The target is the bacterial thiamine biosynthesis protein ThiS: MQVKLRNPKREIEMRGGKTVNRLLDDLELVRESHLVICNGTLVPGDAKLGDDDVIEIRPVISGG

The starting antibody Fv, numbered sequentially along its heavy (H:) and light (L:) chains, is: VH: EVQLVQSGAEVKKPGSSVKVSCKASGGNFRDYYISWVRQAPGQGLEWMGGIIIIDGETNYAQKFQGRVTITADESTSTAYMELSSLRSEDTAVYYCARGPPTNPFFLDSWGQGTLVTVSS VL: NFMLTQPHSVSESPGKTVTISCTRSSGNIGTFFVYWYQQRPGSAPTTVIYRDDERPSGVPDRFSGSIDSSSNSASLTISGLKTEDEADYYCQSTGTFETGIVFGGGTKLTVL

Structure prediction before any mutation:
Amino acid sequence: MQVKLRNPKREIEMRGGKTVNRLLDDLELVRESHLVICNGTLVPGDAKLGDDDVIEIRPVISGG
Amino acid sequence: EVQLVQSGAEVKKPGSSVKVSCKASGGNFRDYYISWVRQAPGQGLEWMGGIIIIDGETNYAQKFQGRVTITADESTSTAYMELSSLRSEDTAVYYCARGPPTNPFFLDSWGQGTLVTVSS
Amino acid sequence: NFMLTQPHSVSESPGKTVTISCTRSSGNIGTFFVYWYQQRPGSAPTTVIYRDDERPSGVPDRFSGSIDSSSNSASLTISGLKTEDEADYYCQSTGTFETGIVFGGGTKLTVL
């Protein structure tokens, strides 16, 4: 899966077959402070991610 | 079927620049990633950098940062790699290779290679 | 930064099986995909293994890939060796902090 990150902006390729929560853990990102977008759709922490998915991870901005 | 056709072999003097072209046919050119990989005689493969065609973003290996420039022209479906300040150790076969739209880190099609010889 | 280490050369007889290793120096091999390329003399590389263990169309099923997390390595296995398999083989992967692609040093396979 292609994973697009911010702060700093970068792209990486990672193996799928894991949940959103597992992906965040593997990247050492705090679950409560990040939103995960899979193929243009916001997905919850228990959603399964596949090898061909395009993932965008954005920090949660308070005050919204 | 994607096919990548590169420009012909070149002989260059030290301190000059070389610009290698890579014309793509088949598929939708703007949807792909183009990478440049070189191979010195008897040596392994070395990734130099690449370009995301649709947005023009480039990424260069640290070793080549400041000496390599990668560009693309959508109207001719052609990518270019320019290497400046050439040295004899830059003598190599230079390949262009294409990554598919869903996997920019996989090189699924390769050009035939362009030999660049740097000698005085 | 990480490196992919391959043996410089391997050799085996026709009909036998050979395994080419690709050891990752840092980071978990199982987090990122591994690709394998074959390069015959005078030719551009071609893909023989996609995403650890998948064969592209046209690649014989005697080519297989695997990952061993305990040794932090990937392997290319070629069974039923043929003289046409004599080539250089490169593994490739990426990492969290790497820009672009990292190749292994390459392995020359000789079929005696």
């Amino acid at each position: 899966m292609q994973v697009k990150l911010r702060n700093p902006k970068r792209e990486i390729e990672m193996r799928g077959g894991k949940t959103v929560n597992r992906l965040l853990d593997d990247l050492e990102l705090v679950r409560e402070s990040h939103l995960v977008i899979c193929n243009g759709t916001l997905v919850p922490g228990d959603a399964k991610l596949g090898d061909d998915d395009v993932i965008e991870i954005r920090p949660v901005i308070s005050g919204g | 079927e994607v096919q990548l056709v590169q420009s012909g072999a070149e002989v260059k003097k030290p301190g000059s620049s070389v610009k290698v072209s890579c014309k793509a046919s088949g598929g939708n050119f703007r949807d792909y990633y183009i990478s440049w990989v070189r191979q010195a005689p008897g040596q392994g493969l070395e990734w130099m950098g690449g370009i995301i065609i649709i947005d023009g973003e480039t990424n260069y290996a640290q070793k080549f940062q400041g000496r390599v420039t990668i560009t693309a022209d959508e109207s001719t479906s052609t990518a270019y790699m320019e290497l400046s300040s050439l040295r004899s150790e830059d003598t190599a076969v230079y390949y262009c290779a294409r990554g598919p739209p869903t996997n920019p880190f996989f090189l699924d099609s390769w050009g035939q290679g362009t030999l660049v010889t740097v000698s005085s | 930064n990480f490196m992919l280490t391959q043996p410089h050369s391997v050799s085996e007889s026709p009909g036998k099986t050979v395994t080419i290793s690709c050891t990752r120096s840092s980071g978990n091999i199982g987090t990122f995909f591994v690709y394998w390329y074959q390069q015959r003399p005078g030719s551009a590389p071609t893909t023989v293994i996609y995403r650890d263990d998948e064969r592209p169309s046209g690649v014989p099923d005697r080519f297989s890939g695997s990952i061993d997390s305990s040794s932090n390595s990937a392997s290319l296995t070629i069974s039923g060796l043929k003289t046409e398999d004599e080539a250089d083989y490169y593994c490739q992967s990426t990492g969290t902090f790497e820009t672009g692609i990292v190749f292994g040093g390459g392995t020359k396979l000789t079929v005696l």

All structures and effects described here are computed predictions, plausible but never checked by measurement.

Is it bad news for binding to put isoleucine in place of H:Pro104, alanine in place of L:Gly30 and tyrosine in place of L:Phe97?

No, good news: predicted binding rises, and this becomes the working design. H:Ile104 rests against target Gln2, as the proline does, and also reaches target Glu11. L:Ala30 keeps a backbone hydrogen bond to target Arg15, while L:Tyr97 grazes target Arg10. The broader packing may help, but no single edit can take the credit.

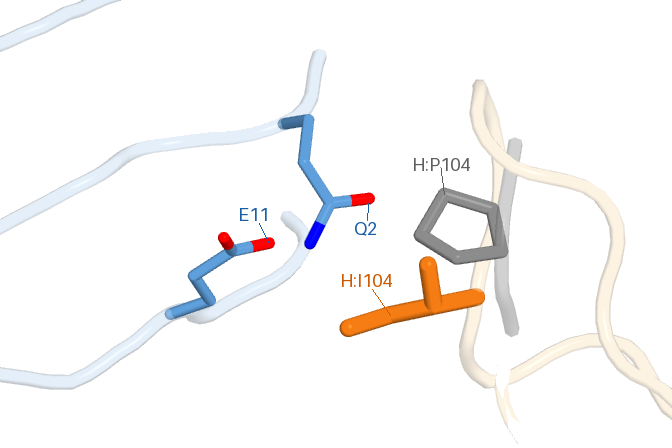
Isoleucine in place of H:Pro104 by target Gln2 and Glu11, with the old side chain gray, the new one orange and the target blue. Only one of the repeated predictions is pictured each time, with dashes for its possible hydrogen bonds; only those that persist from model to model count as bonds in the text.

Would you expect threonine in place of both H:Ile104 and L:Arg51 to loosen the binder's hold?

No, the modelled hold is about the same, and neither edit is kept. H:Thr104 hydrogen-bonds to the backbone of target Glu11, while L:Thr51 gives up the salt bridge to target Asp52. The binder shifts, losing two backbone bonds to target Arg15 but adding packing elsewhere, so gains and losses may cancel.

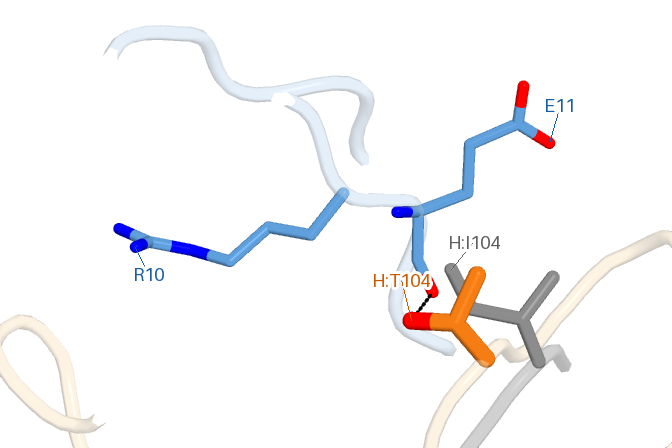
Threonine in place of H:Ile104 by target Arg10 and Glu11, with the old binder overlaid on the new pose.

What's the likely effect of threonine in place of H:Ile104 with histidine in place of L:Tyr35?

Likely a large loss in binding, so the working design stands. There, the isoleucine lies against target Gln2 and Glu11, and the tyrosine hydrogen-bonds to target Glu13. The edited binder cannot be placed reliably, leaving no new contacts to explain the drop.

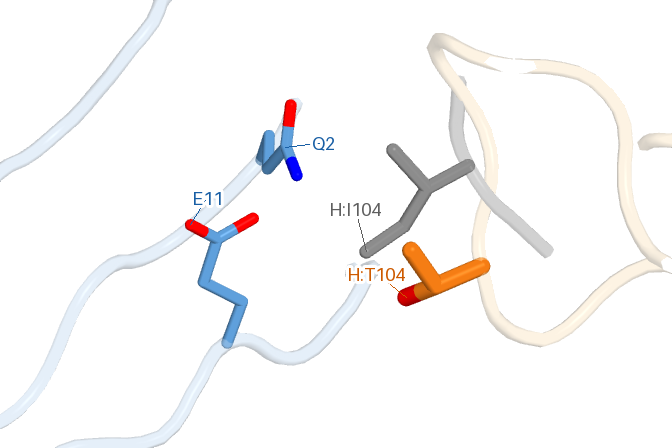
Threonine in place of H:Ile104, with target Gln2 and Glu11.

Does binding suffer with glutamate in place of H:Asp55, glutamine in place of H:Ile104 and histidine in place of L:Tyr35?

Yes, predicted binding suffers, and the edits are dropped. H:Glu55 moves its salt bridge from target Lys9 to Lys4 and approaches the like-charged target Glu11. H:Gln104 trades packing for a hydrogen bond to that glutamate, while L:His35 still bonds to target Glu13. Repulsion may contribute, though the histidine appearing in two losses makes it suspect too.

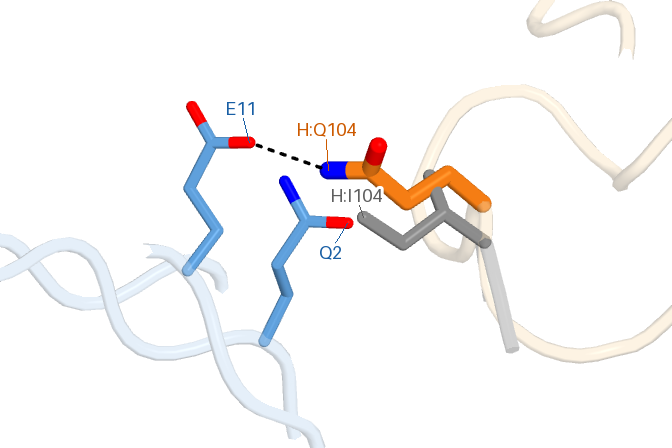
Glutamine in place of H:Ile104, with target Gln2 and Glu11.

Would isoleucine in place of L:Arg51 and histidine in place of L:Tyr97 loosen the hold?

Yes, the computed hold loosens, and both are discarded. The salt bridge to target Asp52 disappears, and both new side chains only brush the target. The binder also shifts, breaking the backbone bond between L:Thr31 and target Arg15. These lost polar links may be the cost.

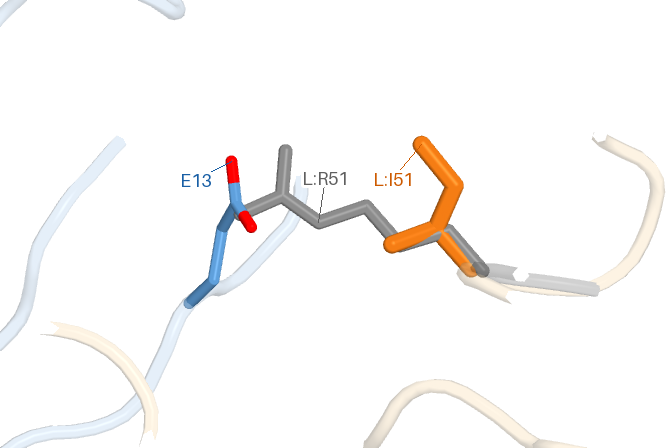
Isoleucine in place of L:Arg51 by target Glu13, with the old binder overlaid on the new pose.

What should come of tyrosine in place of H:Thr102 and lysine in place of L:Tyr97?

Likely no real change in predicted binding, so the working design stays. H:102 skims target Gln2 either way, and L:97 exchanges a faint contact with target Arg10 for one with Glu28. Neither seems engaged enough to matter much here.

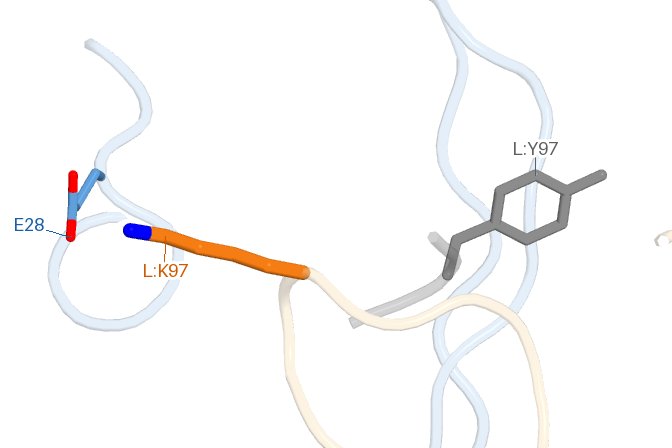
Lysine in place of L:Tyr97 by target Glu28, with the old binder overlaid on the new pose.

Are serine in place of L:Thr94 and isoleucine in place of L:Thr96 bad news?

No, predicted binding rises, and both edits are carried forward. The threonines hardly reach the target, whereas L:Ser94 settles against target Glu13. L:Ile96 meets target Ile12 and Leu27, and its backbone hydrogen-bonds to target Arg10. Isoleucine plausibly suits that nonpolar patch, although this step doesn't separate the two edits.

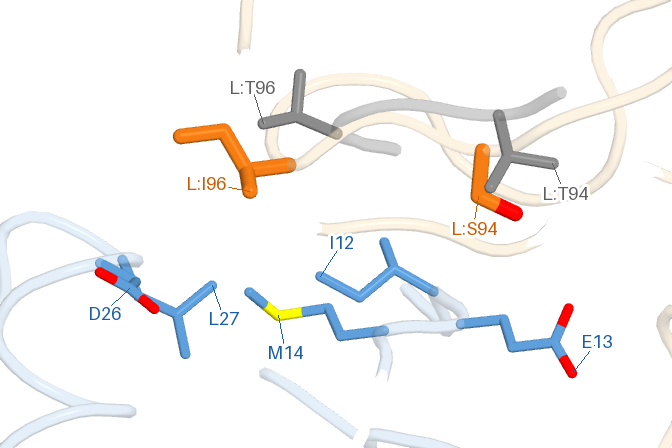
Isoleucine in place of L:Thr96 and serine in place of L:Thr94, with target Ile12, Glu13 and Leu27.

Would you expect leucine in place of L:Thr31 to loosen the grip?

No, it tightens the predicted grip and joins the working design. The backbone bond to target Arg15 survives, and the leucine adds packing against target Met14 and Asp26. Its longer nonpolar side chain probably covers surface beyond threonine's reach, outweighing a backbone bond lost between H:Ile104 and target Gln2.

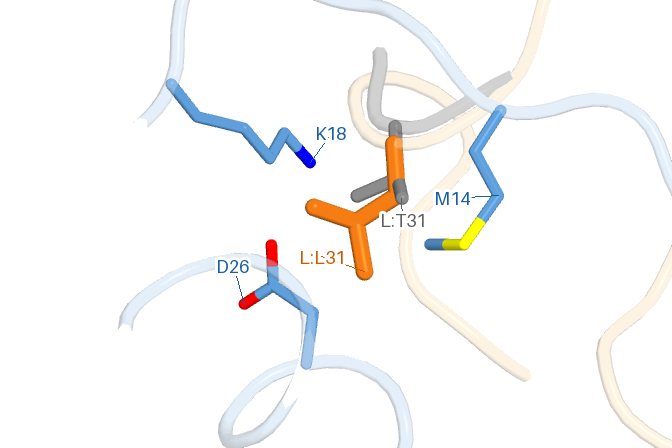
Leucine in place of L:Thr31, with target Met14, Lys18 and Asp26.

What's the likely effect of leucine in place of H:Pro101?

Binding is expected to stay about level, and the edit is left behind. The proline's glancing contact with target Gln2 becomes a backbone hydrogen bond, and H:Ile104 gains one to the same residue. The contacts don't explain why these additions bring no benefit.

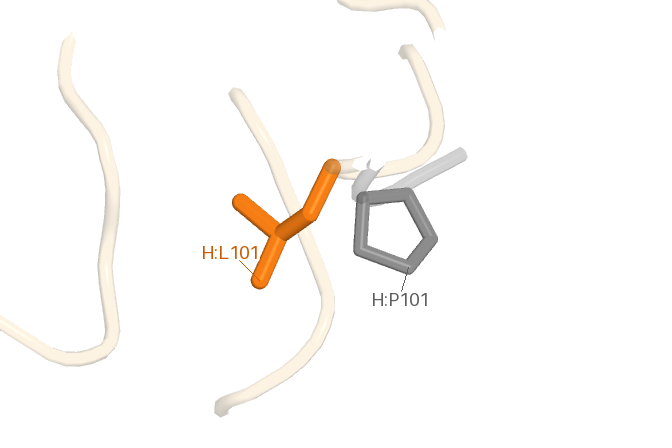
Leucine in place of H:Pro101, with no target residue near enough to draw.

Real talk, is leucine in place of each of H:Ile52, L:Phe33 and L:Arg51 bad news?

Yes, predicted binding suffers badly, and none is kept. L:Leu51 loses the arginine's salt bridges to target Glu13 and Asp52 and its bond to the backbone of target Asp51. L:Leu33 retains most of the ring's packing but misses that same Asp51, while H:52 stays marginal. Taking a positive charge from this acidic patch is the likeliest cause.

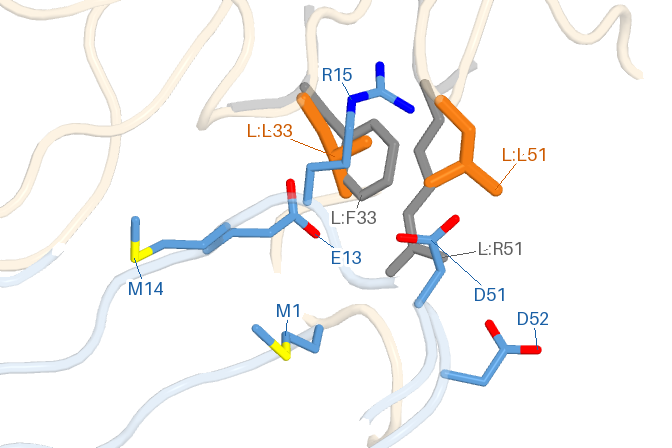
Leucine in place of L:Phe33 and L:Arg51, with target Glu13, Met14, Arg15, Asp51 and Asp52.

Would histidine in place of H:Phe105 loosen the hold?

Yes, the modelled hold loosens, so phenylalanine stays. Its ring spans target Gln2, Glu11, Ile12 and Glu13, of which histidine keeps only Ile12. The hydrogen bond from H:Asn59 to target Glu11 also goes. A smaller, more polar ring seems to cover these strands less well.

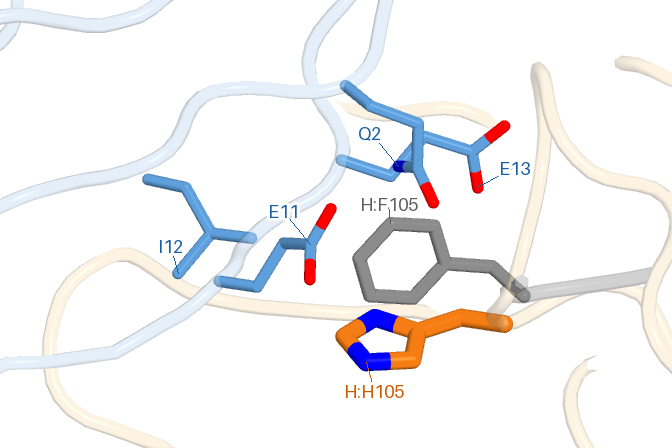
Histidine in place of H:Phe105, with target Gln2, Glu11, Ile12 and Glu13.

What's likely with leucine in place of H:Glu57, aspartate in place of L:Ser94 and serine in place of L:Tyr97?

A large loss in binding is predicted, and the edits are set aside. H:Leu57 merely leans on target Lys9, where glutamate forms salt bridges with both Lys4 and Lys9. L:Asp94 puts a negative charge beside target Glu13, and L:Ser97 loses already faint contacts. Lost attraction and new repulsion probably both count.

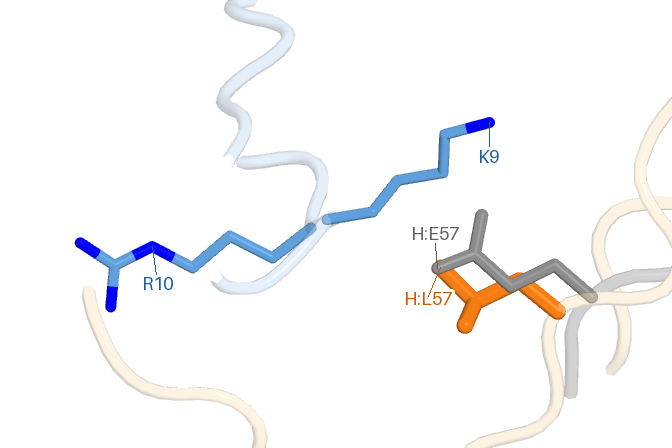
Leucine in place of H:Glu57 by target Lys9 and Arg10, with the old binder overlaid on the new pose.

Does it hurt to put serine in place of L:Phe33, leucine in place of L:Asp52 and proline in place of L:Tyr97?

Yes, computed binding falls sharply, and the working design is unchanged. L:Ser33 hydrogen-bonds to target Glu13 but lacks the ring's reach to target Met14, Arg15 and Asp51. L:Leu52 forfeits the salt bridge to target Arg15, while L:97 remains peripheral. Stripping both packing and a charge partner from that arginine may explain the fall.

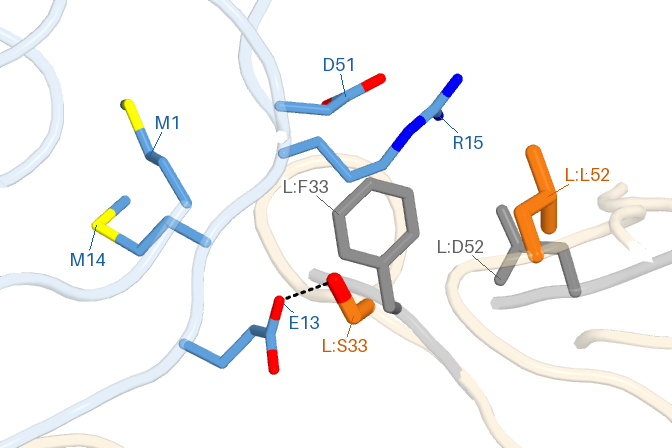
Serine in place of L:Phe33 and leucine in place of L:Asp52, with target Glu13, Met14, Arg15 and Asp51.

Would you expect serine in place of H:Thr58 and valine in place of L:Leu31 to loosen the hold?

Yes, it is predicted to loosen, and neither is adopted. H:Ser58 loses a backbone hydrogen bond to target Lys9. L:Val31 retains its contacts with target Arg15 and Asp26 but appears too short for target Met14. Either loss could be responsible.

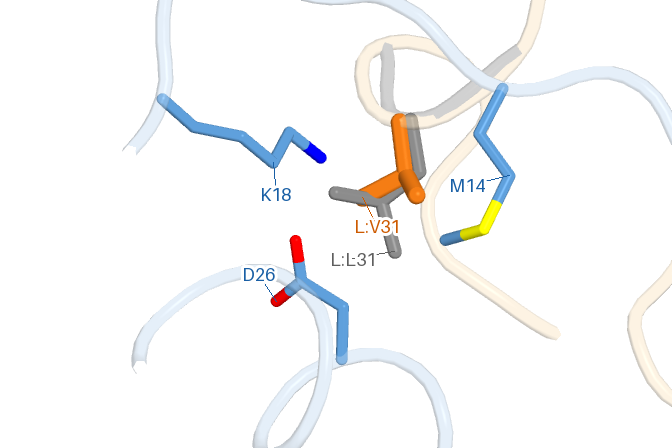
Valine in place of L:Leu31, with target Met14, Lys18 and Asp26.

What's the likely effect of lysine in place of L:Arg51?

Likely a large loss in modelled binding, so arginine remains. Lysine keeps the salt bridge to target Asp52 but loses the one to target Glu13, along with the bond to the backbone of target Asp51. Charge alone seems insufficient: in this pose, arginine's broad, forked tip can serve several partners at once.

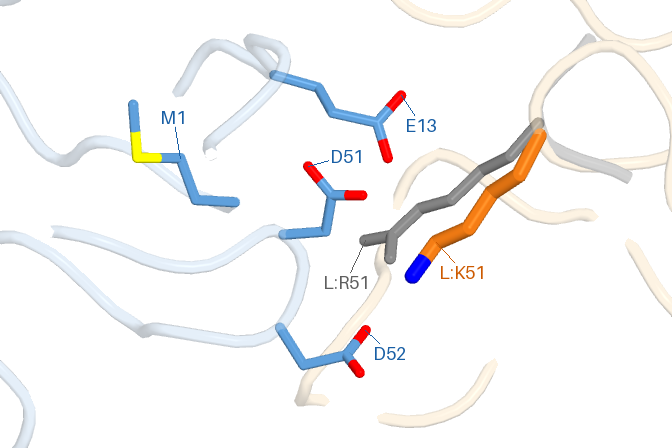
Lysine in place of L:Arg51, with target Met1, Glu13, Asp51 and Asp52.

Is leucine in place of L:Ser94 bad news for binding?

Yes, predicted binding suffers, and serine is retained. Serine sits against target Glu13, whereas the larger leucine only grazes target Ile12 and Glu13. H:Asn59 and H:Phe105 each lose a contact too, suggesting that bulk here disturbs the surrounding fit.

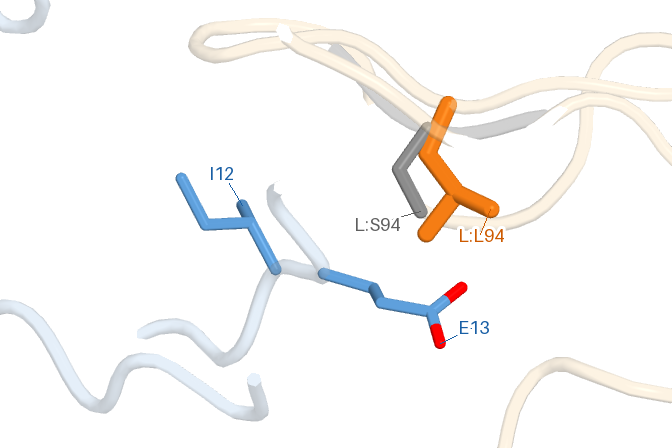
Leucine in place of L:Ser94, with target Ile12 and Glu13.

Would isoleucine in place of H:Asn59 with valine in place of L:Leu31 weaken the grip?

Yes, the computed grip weakens, and both are dropped. H:Ile59 still touches target Glu11, but its side chain cannot hydrogen-bond. L:Val31 keeps the backbone bond while losing its packing against target Met14 and Asp26. Valine again accompanies a loss, though neither step tests it alone.

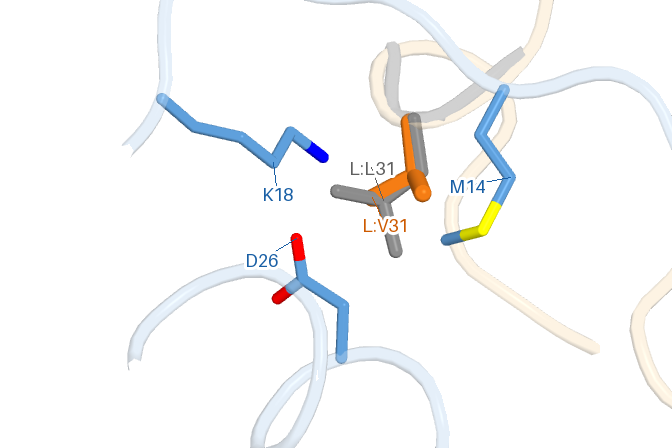
Valine in place of L:Leu31, shown with target Met14, Lys18 and Asp26.

What should follow from aspartate in place of H:Glu57, glutamine in place of H:Ile104 and glutamate in place of L:Ala30?

No real change in binding is predicted, and the working design stands. H:Asp57 pairs with target Lys9 but no longer Lys4. H:Gln104 leaves target Gln2 and adds a hydrogen bond to target Glu11, perhaps compensating. L:Glu30 still meets target Arg15 through its own backbone.

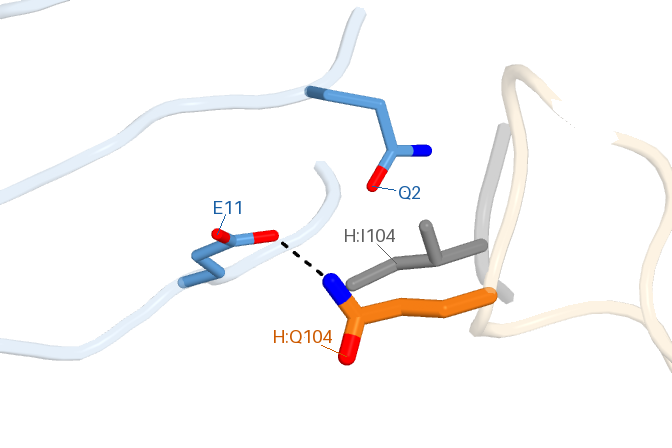
Glutamine in place of H:Ile104, shown with target Gln2 and Glu11.

Which design comes out best overall?

It carries H:Ile104, L:Ala30, L:Leu31, L:Ser94, L:Ile96 and L:Tyr97. Its interface is modelled with confidence, and it is predicted to bind far better than the start: VH: EVQLVQSGAEVKKPGSSVKVSCKASGGNFRDYYISWVRQAPGQGLEWMGGIIIIDGETNYAQKFQGRVTITADESTSTAYMELSSLRSEDTAVYYCARGPPTNIFFLDSWGQGTLVTVSS VL: NFMLTQPHSVSESPGKTVTISCTRSSGNIALFFVYWYQQRPGSAPTTVIYRDDERPSGVPDRFSGSIDSSSNSASLTISGLKTEDEADYYCQSSGIYETGIVFGGGTKLTVL

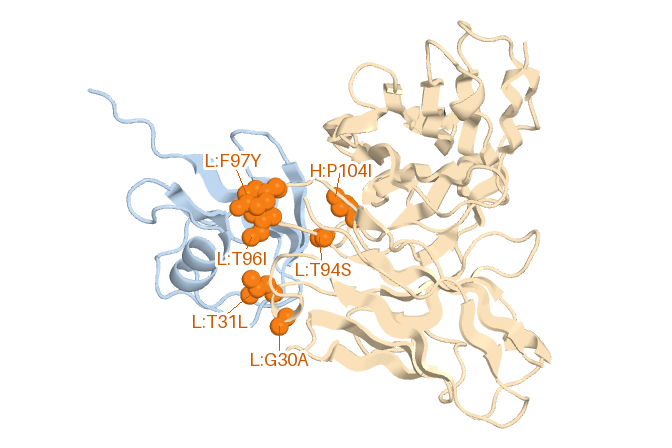
The final complex, with the target pale blue, the binder pale orange and side chains that differ from the start as orange spheres.

So what does ThiS want from a binder?

The predictions favor nonpolar cover along the target strand from Arg10 to Met14 and the nearby helix. That means aromatic rings at H:105 and L:33, leucine at L:31 to reach target Met14 and Asp26, and probably isoleucine at L:96 against target Leu27. Backbone hydrogen bonds to target Glu11 and Arg15 accompany this packing.

They also favor matched polar partners: arginine at L:51 for target Glu13 and Asp52, aspartate at L:52 for target Arg15, and an acid at H:57 for target Lys9. H:Asn59 and L:Tyr35 supply hydrogen bonds to target Glu11 and Glu13 respectively, and L:94 does best small and uncharged. L:30, L:97, H:101, H:102 and H:104 appear more forgiving.

The predictions argue against shrinking the rings or L:Leu31, placing bulk or negative charge at L:94, and removing the charged partners. Even lysine is a poor substitute for L:Arg51, whose only tolerated replacement, threonine, comes with a second edit and a shifted pose in an earlier design.